User: I want to learn what makes a small helical protein a better binder for one particular target. The target is a bacterial helix-turn-helix protein, and the binder is a minibinder of 91 residues. Here are the two starting sequences.
Target: MHNLSADERKALIAQIDEALASNTMSIGEAIKKIRTELYGMNQNDYAKFINVSDKTLRDVEKGNTDARLSIINKLLAPGSFQVSARVVKRVI
Starting binder: SEVLKLIEEAIKEVEKMKTEKEKRKAKRKIKKIIRKTEKLHDELVKSGKAEKKVLFALGVLKDALLEAKDDNREESLFTLKKLKEIVEKMQ
Where does the binder sit?

Expert: Mostly through its third and fourth helices. On the target, the site takes in R9, K10 and I13 on one helix, L38 and Y39 on another, D45, K48 and F49 beyond them, and N73 to G79 running into the loop S80, F81 and Q82. The flexible start of the chain, M1, also touches the binder. In the starting model, binder F56, L83, I86 and M90 all lie against the target's F49, V60 meets Y39 and P78, and F78 reaches A77, F81 and Q82. Charged pairs join binder K52 to the target's D45, D63 to R9, and D70 to K10. All of this is computed, not measured: a model predicts the interfaces and scores them to estimate how binding changes. Whether any of these designs really binds is unknown.

User: The first step is a double replacement on helix 4, F78->L/T79->S. What happens?

Expert: The modelled interaction gets weaker, so the starting design remains the parent. In the parent, F78 lies on the target's A77, F81 and Q82, while T79 hydrogen-bonds to S80 and to the backbone of A77. The model doesn't settle on a reliable placement for the variant, so its new contacts can't be read. Leucine lacks phenylalanine's aromatic ring, which may matter here, but the pair was changed together and neither residue can be blamed alone.

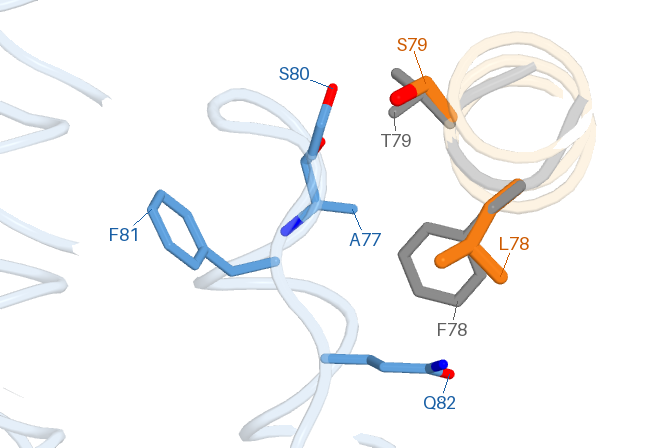
The replacement F78->L/T79->S laid onto the earlier design's pose, with the old side chains in gray, the new ones in orange and the target's A77, S80, F81 and Q82 in blue. Only one of the repeated predictions is pictured each time, with dashes for its possible hydrogen bonds; some don't hold up in repeat predictions, and the text doesn't count them.

User: Next is E75->R, also on helix 4, near the target's S80. Does reversing the charge matter?

Expert: It does: the modelled interaction gets stronger, and R75 is carried forward in the new parent. The contacts say little about why. E75 only grazes the target's S80, and R75 only grazes S80 and I13. Arginine's longer side chain may suit this edge better, but that is a tentative reading.

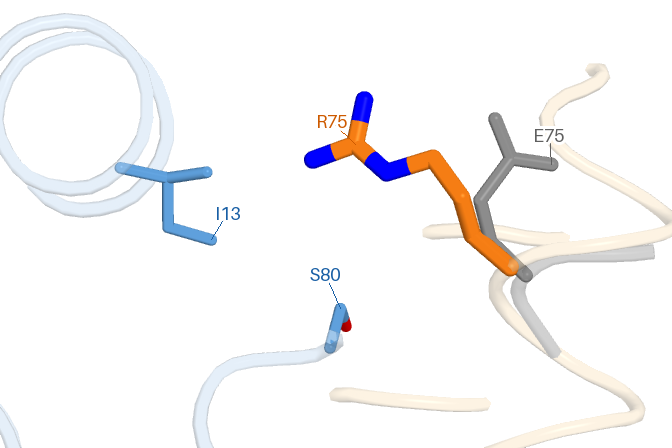
The replacement E75->R beside the target's I13 and S80.

User: Now D63->N, in the middle of helix 3. D63 has a salt bridge with the target's R9 and a hydrogen bond to Y39. What does the swap do?

Expert: A much stronger modelled interaction results, and N63 joins the parent. The salt bridge to R9 goes, yet the hydrogen bond to the target's Y39 stays, and N63 now also lies against Y39 and L38. Nearby, the backbone of R75 gains a hydrogen bond to S80, F78 touches S80, and T79 touches P78. One inference is that a neutral, polar side chain suits the surroundings of L38 and Y39 better than a charged one, enough to outweigh the lost ion pair.

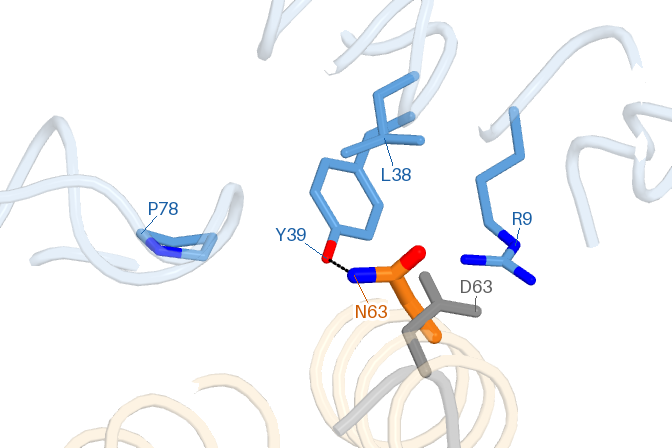
The replacement D63->N near the target's R9, L38, Y39 and P78.

User: K82 on helix 4 rests against the target's A77. What if it becomes methionine, K82->M?

Expert: The modelled interaction hardly changes, and the parent keeps K82. M82 rests on A77 just as the lysine does. Both side chains are long and flexible, with a greasy stretch that can cover a small alanine, which probably explains why they are interchangeable here.

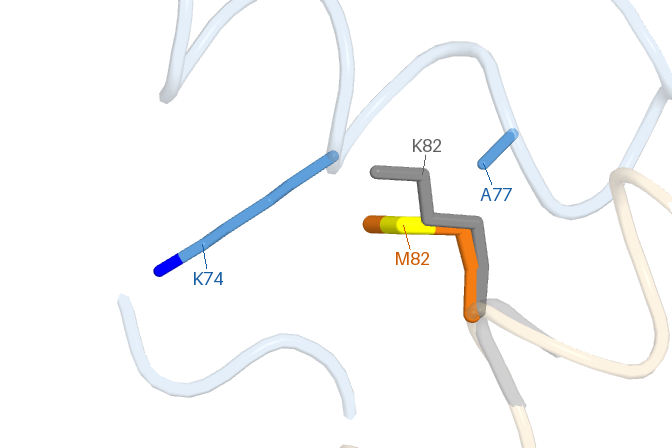
The replacement K82->M beside the target's K74 and A77.

User: Then F56->I, on helix 3. F56 sits on the target's M41, D45 and F49. Is the ring needed?

Expert: Apparently not: the modelled interaction stays about as strong, and the parent is unchanged. I56 touches the same three target residues. Both side chains are hydrophobic, so the spot seems to ask for greasy bulk rather than for an aromatic ring.

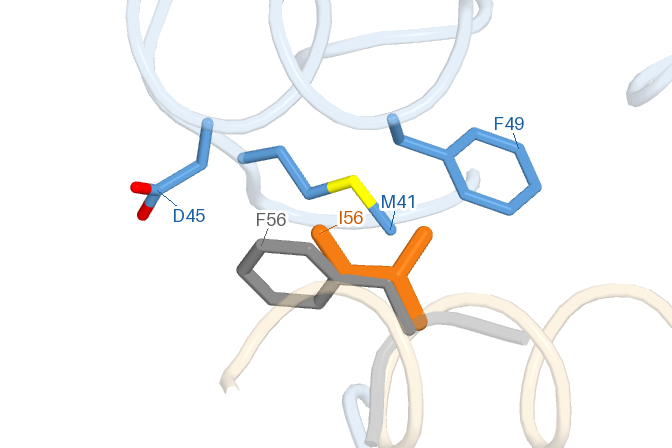
The replacement F56->I against the target's M41, D45 and F49.

User: F78 comes up again, this time alone, as F78->T. In the current parent it covers the target's A77, S80 and Q82. How does threonine do?

Expert: Here the modelled interaction gets much weaker, and the parent stands. No trustworthy placement emerges for T78, so there are no new contacts to compare. Threonine is smaller and more polar than phenylalanine, and it likely leaves this greasy patch poorly filled.

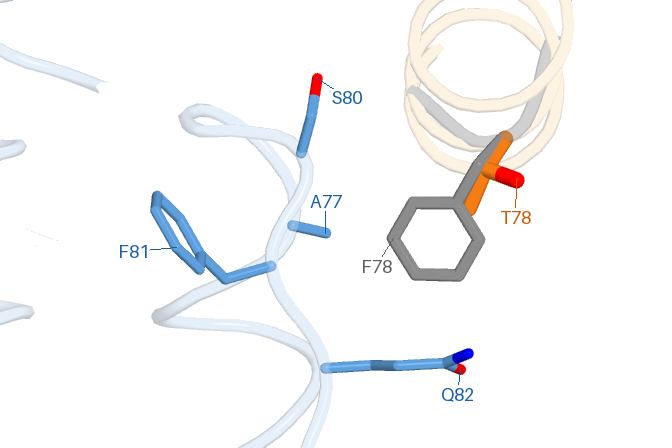
The replacement F78->T laid onto the earlier design's pose, with the target's A77, S80, F81 and Q82.

User: What about its neighbor, T79->L? T79 hydrogen-bonds to S80 and to the backbone of A77, and it touches P78.

Expert: Much weaker again, by the model's estimate, so T79 stays in the parent. L79 keeps only the contact with the target's P78, and both hydrogen bonds vanish. The effects spread: V60 comes off P78, and N63 leaves L38 and Y39 to lie on R9 instead. Leucine is bulkier than threonine, and the extra size may push the neighboring contacts out of place.

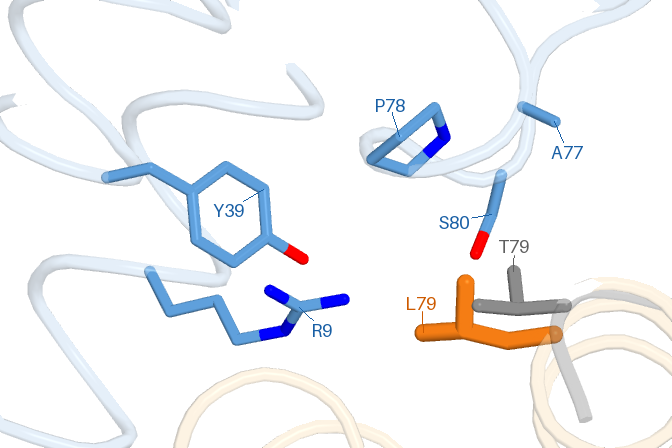
The replacement T79->L near the target's R9, Y39, A77, P78 and S80.

User: The next step returns to position 75 with R75->I. R75 touches S80 and holds it through a backbone hydrogen bond. What does isoleucine do?

Expert: It weakens the modelled interaction, and the parent keeps R75. I75 merely grazes the target's S80, and the backbone hydrogen bond is gone. F78 also loses A77, T79 loses its bond to the backbone of A77, and N63 moves from L38 to R9. Isoleucine is shorter than arginine and carries no charge, so it may simply be a poorer fit at this edge.

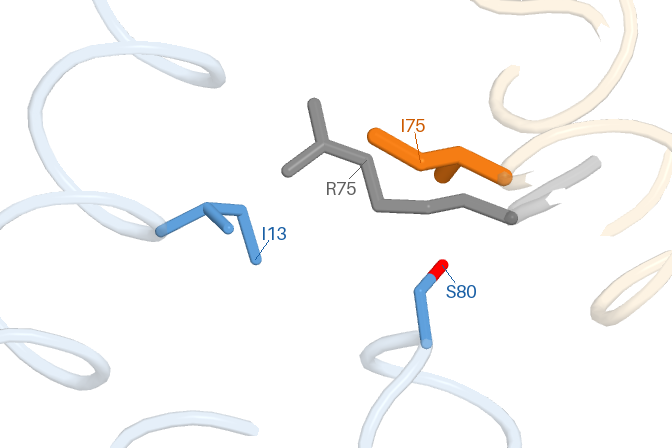
The replacement R75->I beside the target's I13 and S80.

User: Now N63->S. It is still small, neutral and polar. Is that enough?

Expert: Not quite: the modelled interaction is weaker, and N63 remains in the parent. S63 keeps its hydrogen bond and its contact with the target's Y39 but no longer reaches L38, and the backbone bond from R75 to S80 is lost as well. Serine is shorter than asparagine, which probably explains the missing contact.

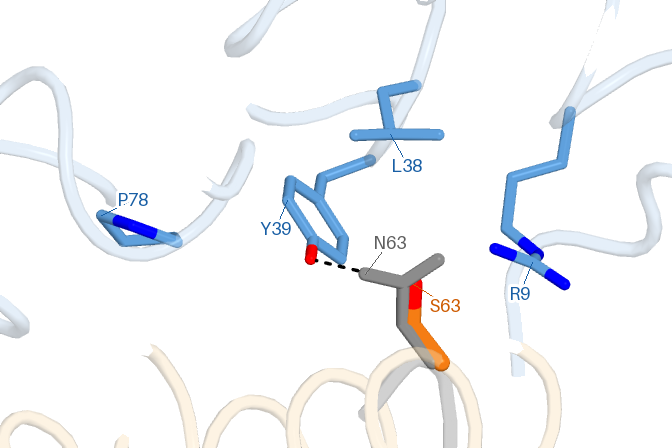
The replacement N63->S near the target's R9, L38, Y39 and P78.

User: F78->V keeps position 78 hydrophobic but makes it smaller. Does that work?

Expert: The model again predicts a weaker interaction, so the parent holds on to F78. V78 only skims the target's A77, S80, F81 and Q82, where the phenylalanine lies firmly on A77, S80 and Q82. N63 loses L38 too, while K82 picks up a contact with K74. Being greasy seems insufficient here; valine is probably too small to fill the space.

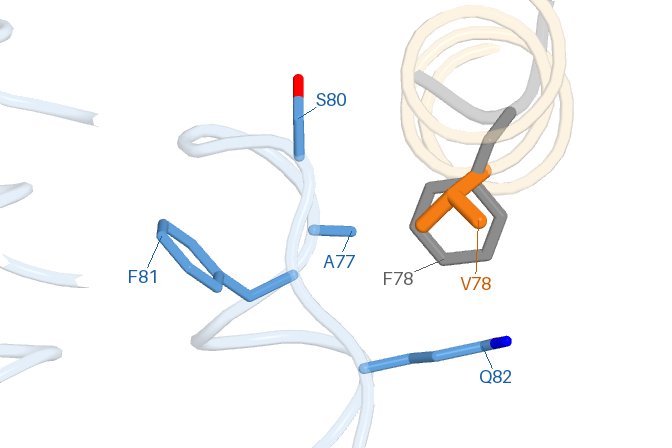
The replacement F78->V against the target's A77, S80, F81 and Q82.

User: Two helix 3 residues change together next: K62->L/E67->S. K62 touches the target's M1, and E67 has a salt bridge with R9.

Expert: Together they make the modelled interaction weaker, and the parent is kept. L62 still lies on M1, but S67 has no steady contact with the target, so the salt bridge to R9 is gone. N63 also loses L38, T79 loses P78, and the backbone bond from R75 to S80 disappears. Losing a negative charge beside the positive R9 could contribute, though the step can't separate the two replacements.

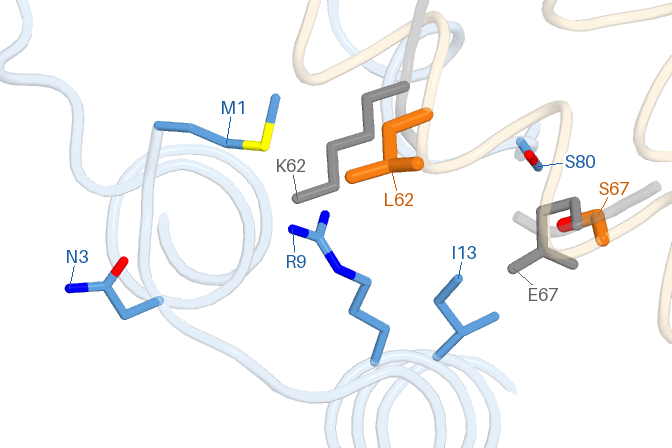
The replacement K62->L/E67->S near the target's M1, N3, R9, I13 and S80.

User: E38->V is on helix 2, away from the center. E38 only brushes the target's M1. Can it matter?

Expert: The prediction says yes: the modelled interaction weakens, and E38 stays in the parent. V38 loses even that faint touch on M1, and N63 no longer meets L38. So small a change at the position itself doesn't really explain the result.

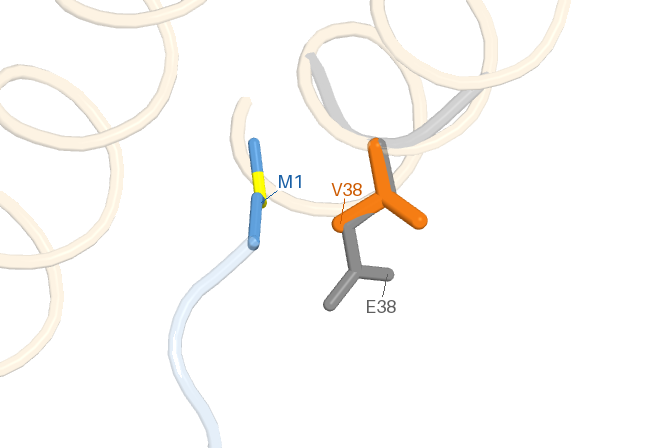
The replacement E38->V near the target's M1.

User: Next, D70->Q/I86->D. D70 pairs with the target's R9 and K10, and I86 lies on F49.

Expert: That pair costs a great deal: the modelled interaction gets much weaker, and the parent is unchanged. The variant has no dependable placement, so its contacts are unknown. Chemically, one replacement removes a negative charge facing two positive residues, and the other puts a charge against the greasy F49. Either could hurt, and nothing here tells them apart.

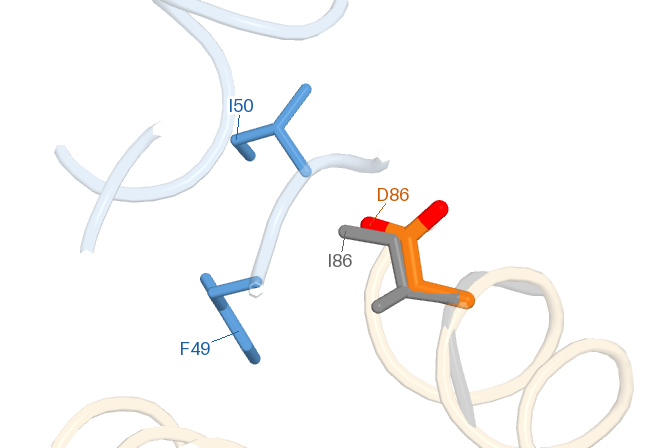
The replacement I86->D laid onto the earlier design's pose, with the target's F49 and I50.

User: V60->L adds just a little bulk on helix 3, where V60 meets the target's Y39, F49 and P78. Is there room?

Expert: Probably not. The modelled interaction becomes much weaker, and V60 stays in the parent. The model finds no reliable placement for the variant, so a clash can't be seen directly. Still, valine already touches three target residues, and a larger side chain may not fit among them.

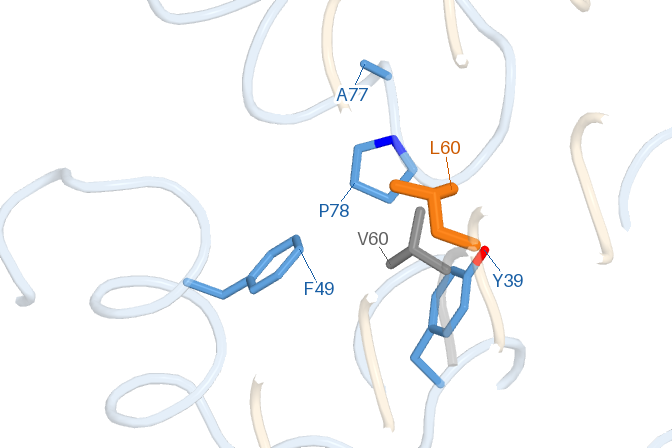
The replacement V60->L near the target's Y39, F49, A77 and P78.

User: E67 now changes by itself, E67->N. Does the binder need the full charge next to R9?

Expert: It seems not to, since the modelled interaction is about equal in strength and the parent keeps E67. N67 trades the salt bridge for a hydrogen bond to the target's R9. A polar partner for R9 may be enough at this position.

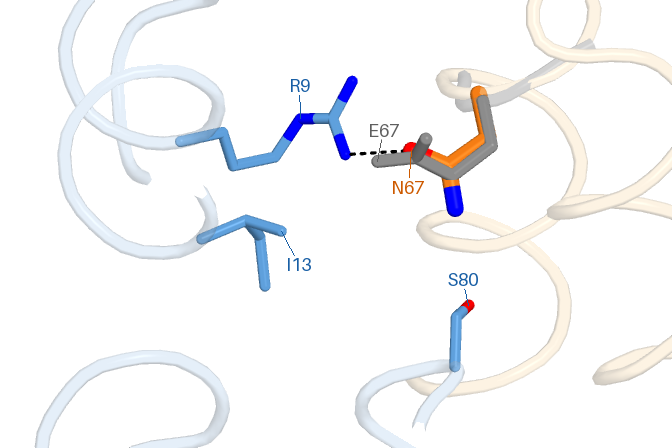
The replacement E67->N near the target's R9, I13 and S80.

User: Another pair: K53->M/T79->A. K53 touches the target's F49, and T79 still has its two hydrogen bonds and its contact with P78.

Expert: This makes the modelled interaction stronger, and both replacements enter the parent. M53 spreads over the target's D45, K48 and F49, K52 adds a contact with D45, and A57 now meets F49. There are losses too: A79 touches only S80, without T79's hydrogen bonds, N63 leaves L38, and R75 gives up its contact and backbone bond with S80. Methionine's greasy, flexible chain plausibly suits F49, but the two changes came together and the credit can't be divided.

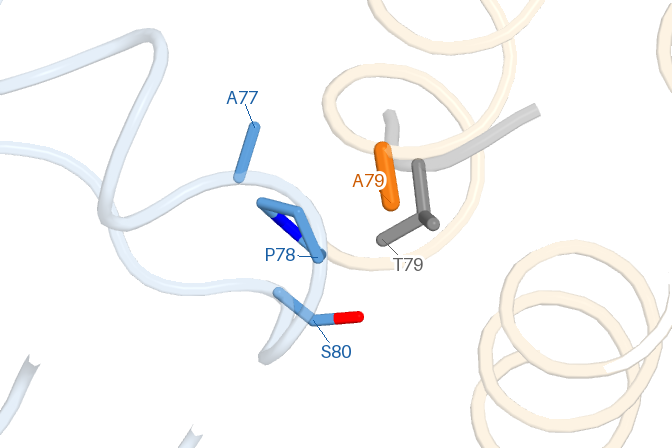
The replacement T79->A near the target's A77, P78 and S80.

User: On this new parent, F56->W tries a larger aromatic residue. How does it fare?

Expert: The modelled interaction weakens, so F56 remains. W56 touches the same target residues, M41, D45 and F49, but K52 loses both its contact and its salt bridge with D45, and M53 comes off D45. Tryptophan's larger size may crowd those neighbors.

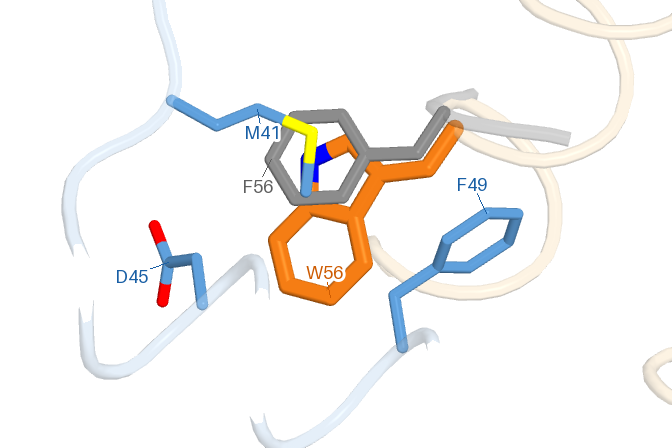
The replacement F56->W against the target's M41, D45 and F49.

User: And D42->S/K62->L? D42, on helix 2, has no steady contact with the target.

Expert: The outcome is a weaker modelled interaction, and the parent stays as it was. S42 has no steady contact either, and L62 rests on the target's M1 just as K62 does. The contacts therefore don't explain the drop, and the step doesn't show which replacement causes it.

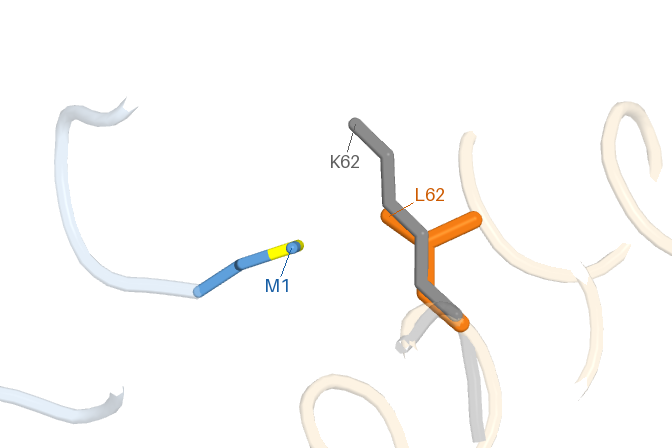
The replacement K62->L beside the target's M1.

User: So which design is best overall, and how does it hold the target?

Expert: The best is the parent carrying K53->M, D63->N, E75->R and T79->A, and its modelled interaction is much stronger than the starting design's. Its predicted interface is a confident one. V60 lies on the target's Y39, F49 and P78, M53 covers D45, K48 and F49, and F78 reaches N73, A77, F81 and Q82. N63 now hydrogen-bonds to R9 and to the backbone of P78, while E67 and D70 both form salt bridges with R9.
Final binder: SEVLKLIEEAIKEVEKMKTEKEKRKAKRKIKKIIRKTEKLHDELVKSGKAEKMVLFALGVLKNALLEAKDDNRERSLFALKKLKEIVEKMQ

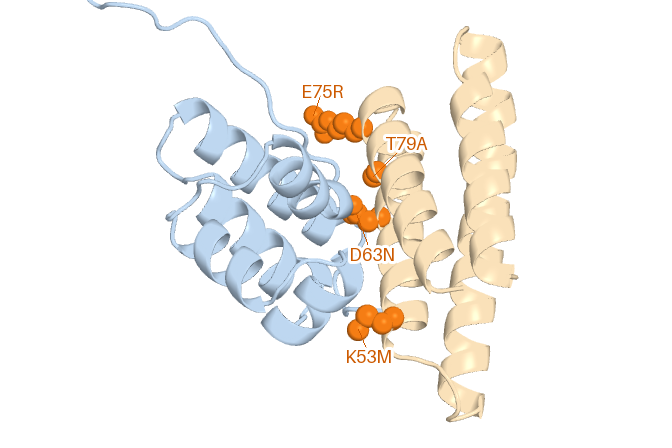
The whole final complex, with the target in pale blue, the binder in pale orange and the side chains that differ from the start shown as orange spheres.

User: What does this target want from a binder, then?

Expert: The predictions favor a snug, greasy center with polar and charged partners around it. Position 78 carries much of the interface and favors phenylalanine against A77 and the S80 to Q82 loop: valine is weaker, threonine much weaker, and leucine was tried only alongside a change at 79. Position 60 favors valine, as leucine is much worse. Position 56 needs hydrophobic bulk, with phenylalanine and isoleucine about equal and tryptophan too much.

Position 63 favors asparagine, which does better than charged aspartate or shorter serine. Position 79 should avoid leucine; alanine is in the best design, but it arrived with methionine at 53, so the benefit of each remains unproven. Position 75 favors arginine over glutamate or isoleucine, for reasons the contacts only partly show.

Around R9, negative or polar side chains make sense: at 67, glutamate and asparagine score alike. Keeping D70 and I86 is prudent, because changing both together is very costly, though the share of each is unknown. K62 also looks worth keeping, since leucine appears in two weaker pairs, but never alone. E38 is better left in place, while 82 accepts lysine or methionine. Above all, the predictions warn against judging a replacement by its own contacts alone: several weaker variants keep theirs while neighboring ones slip away.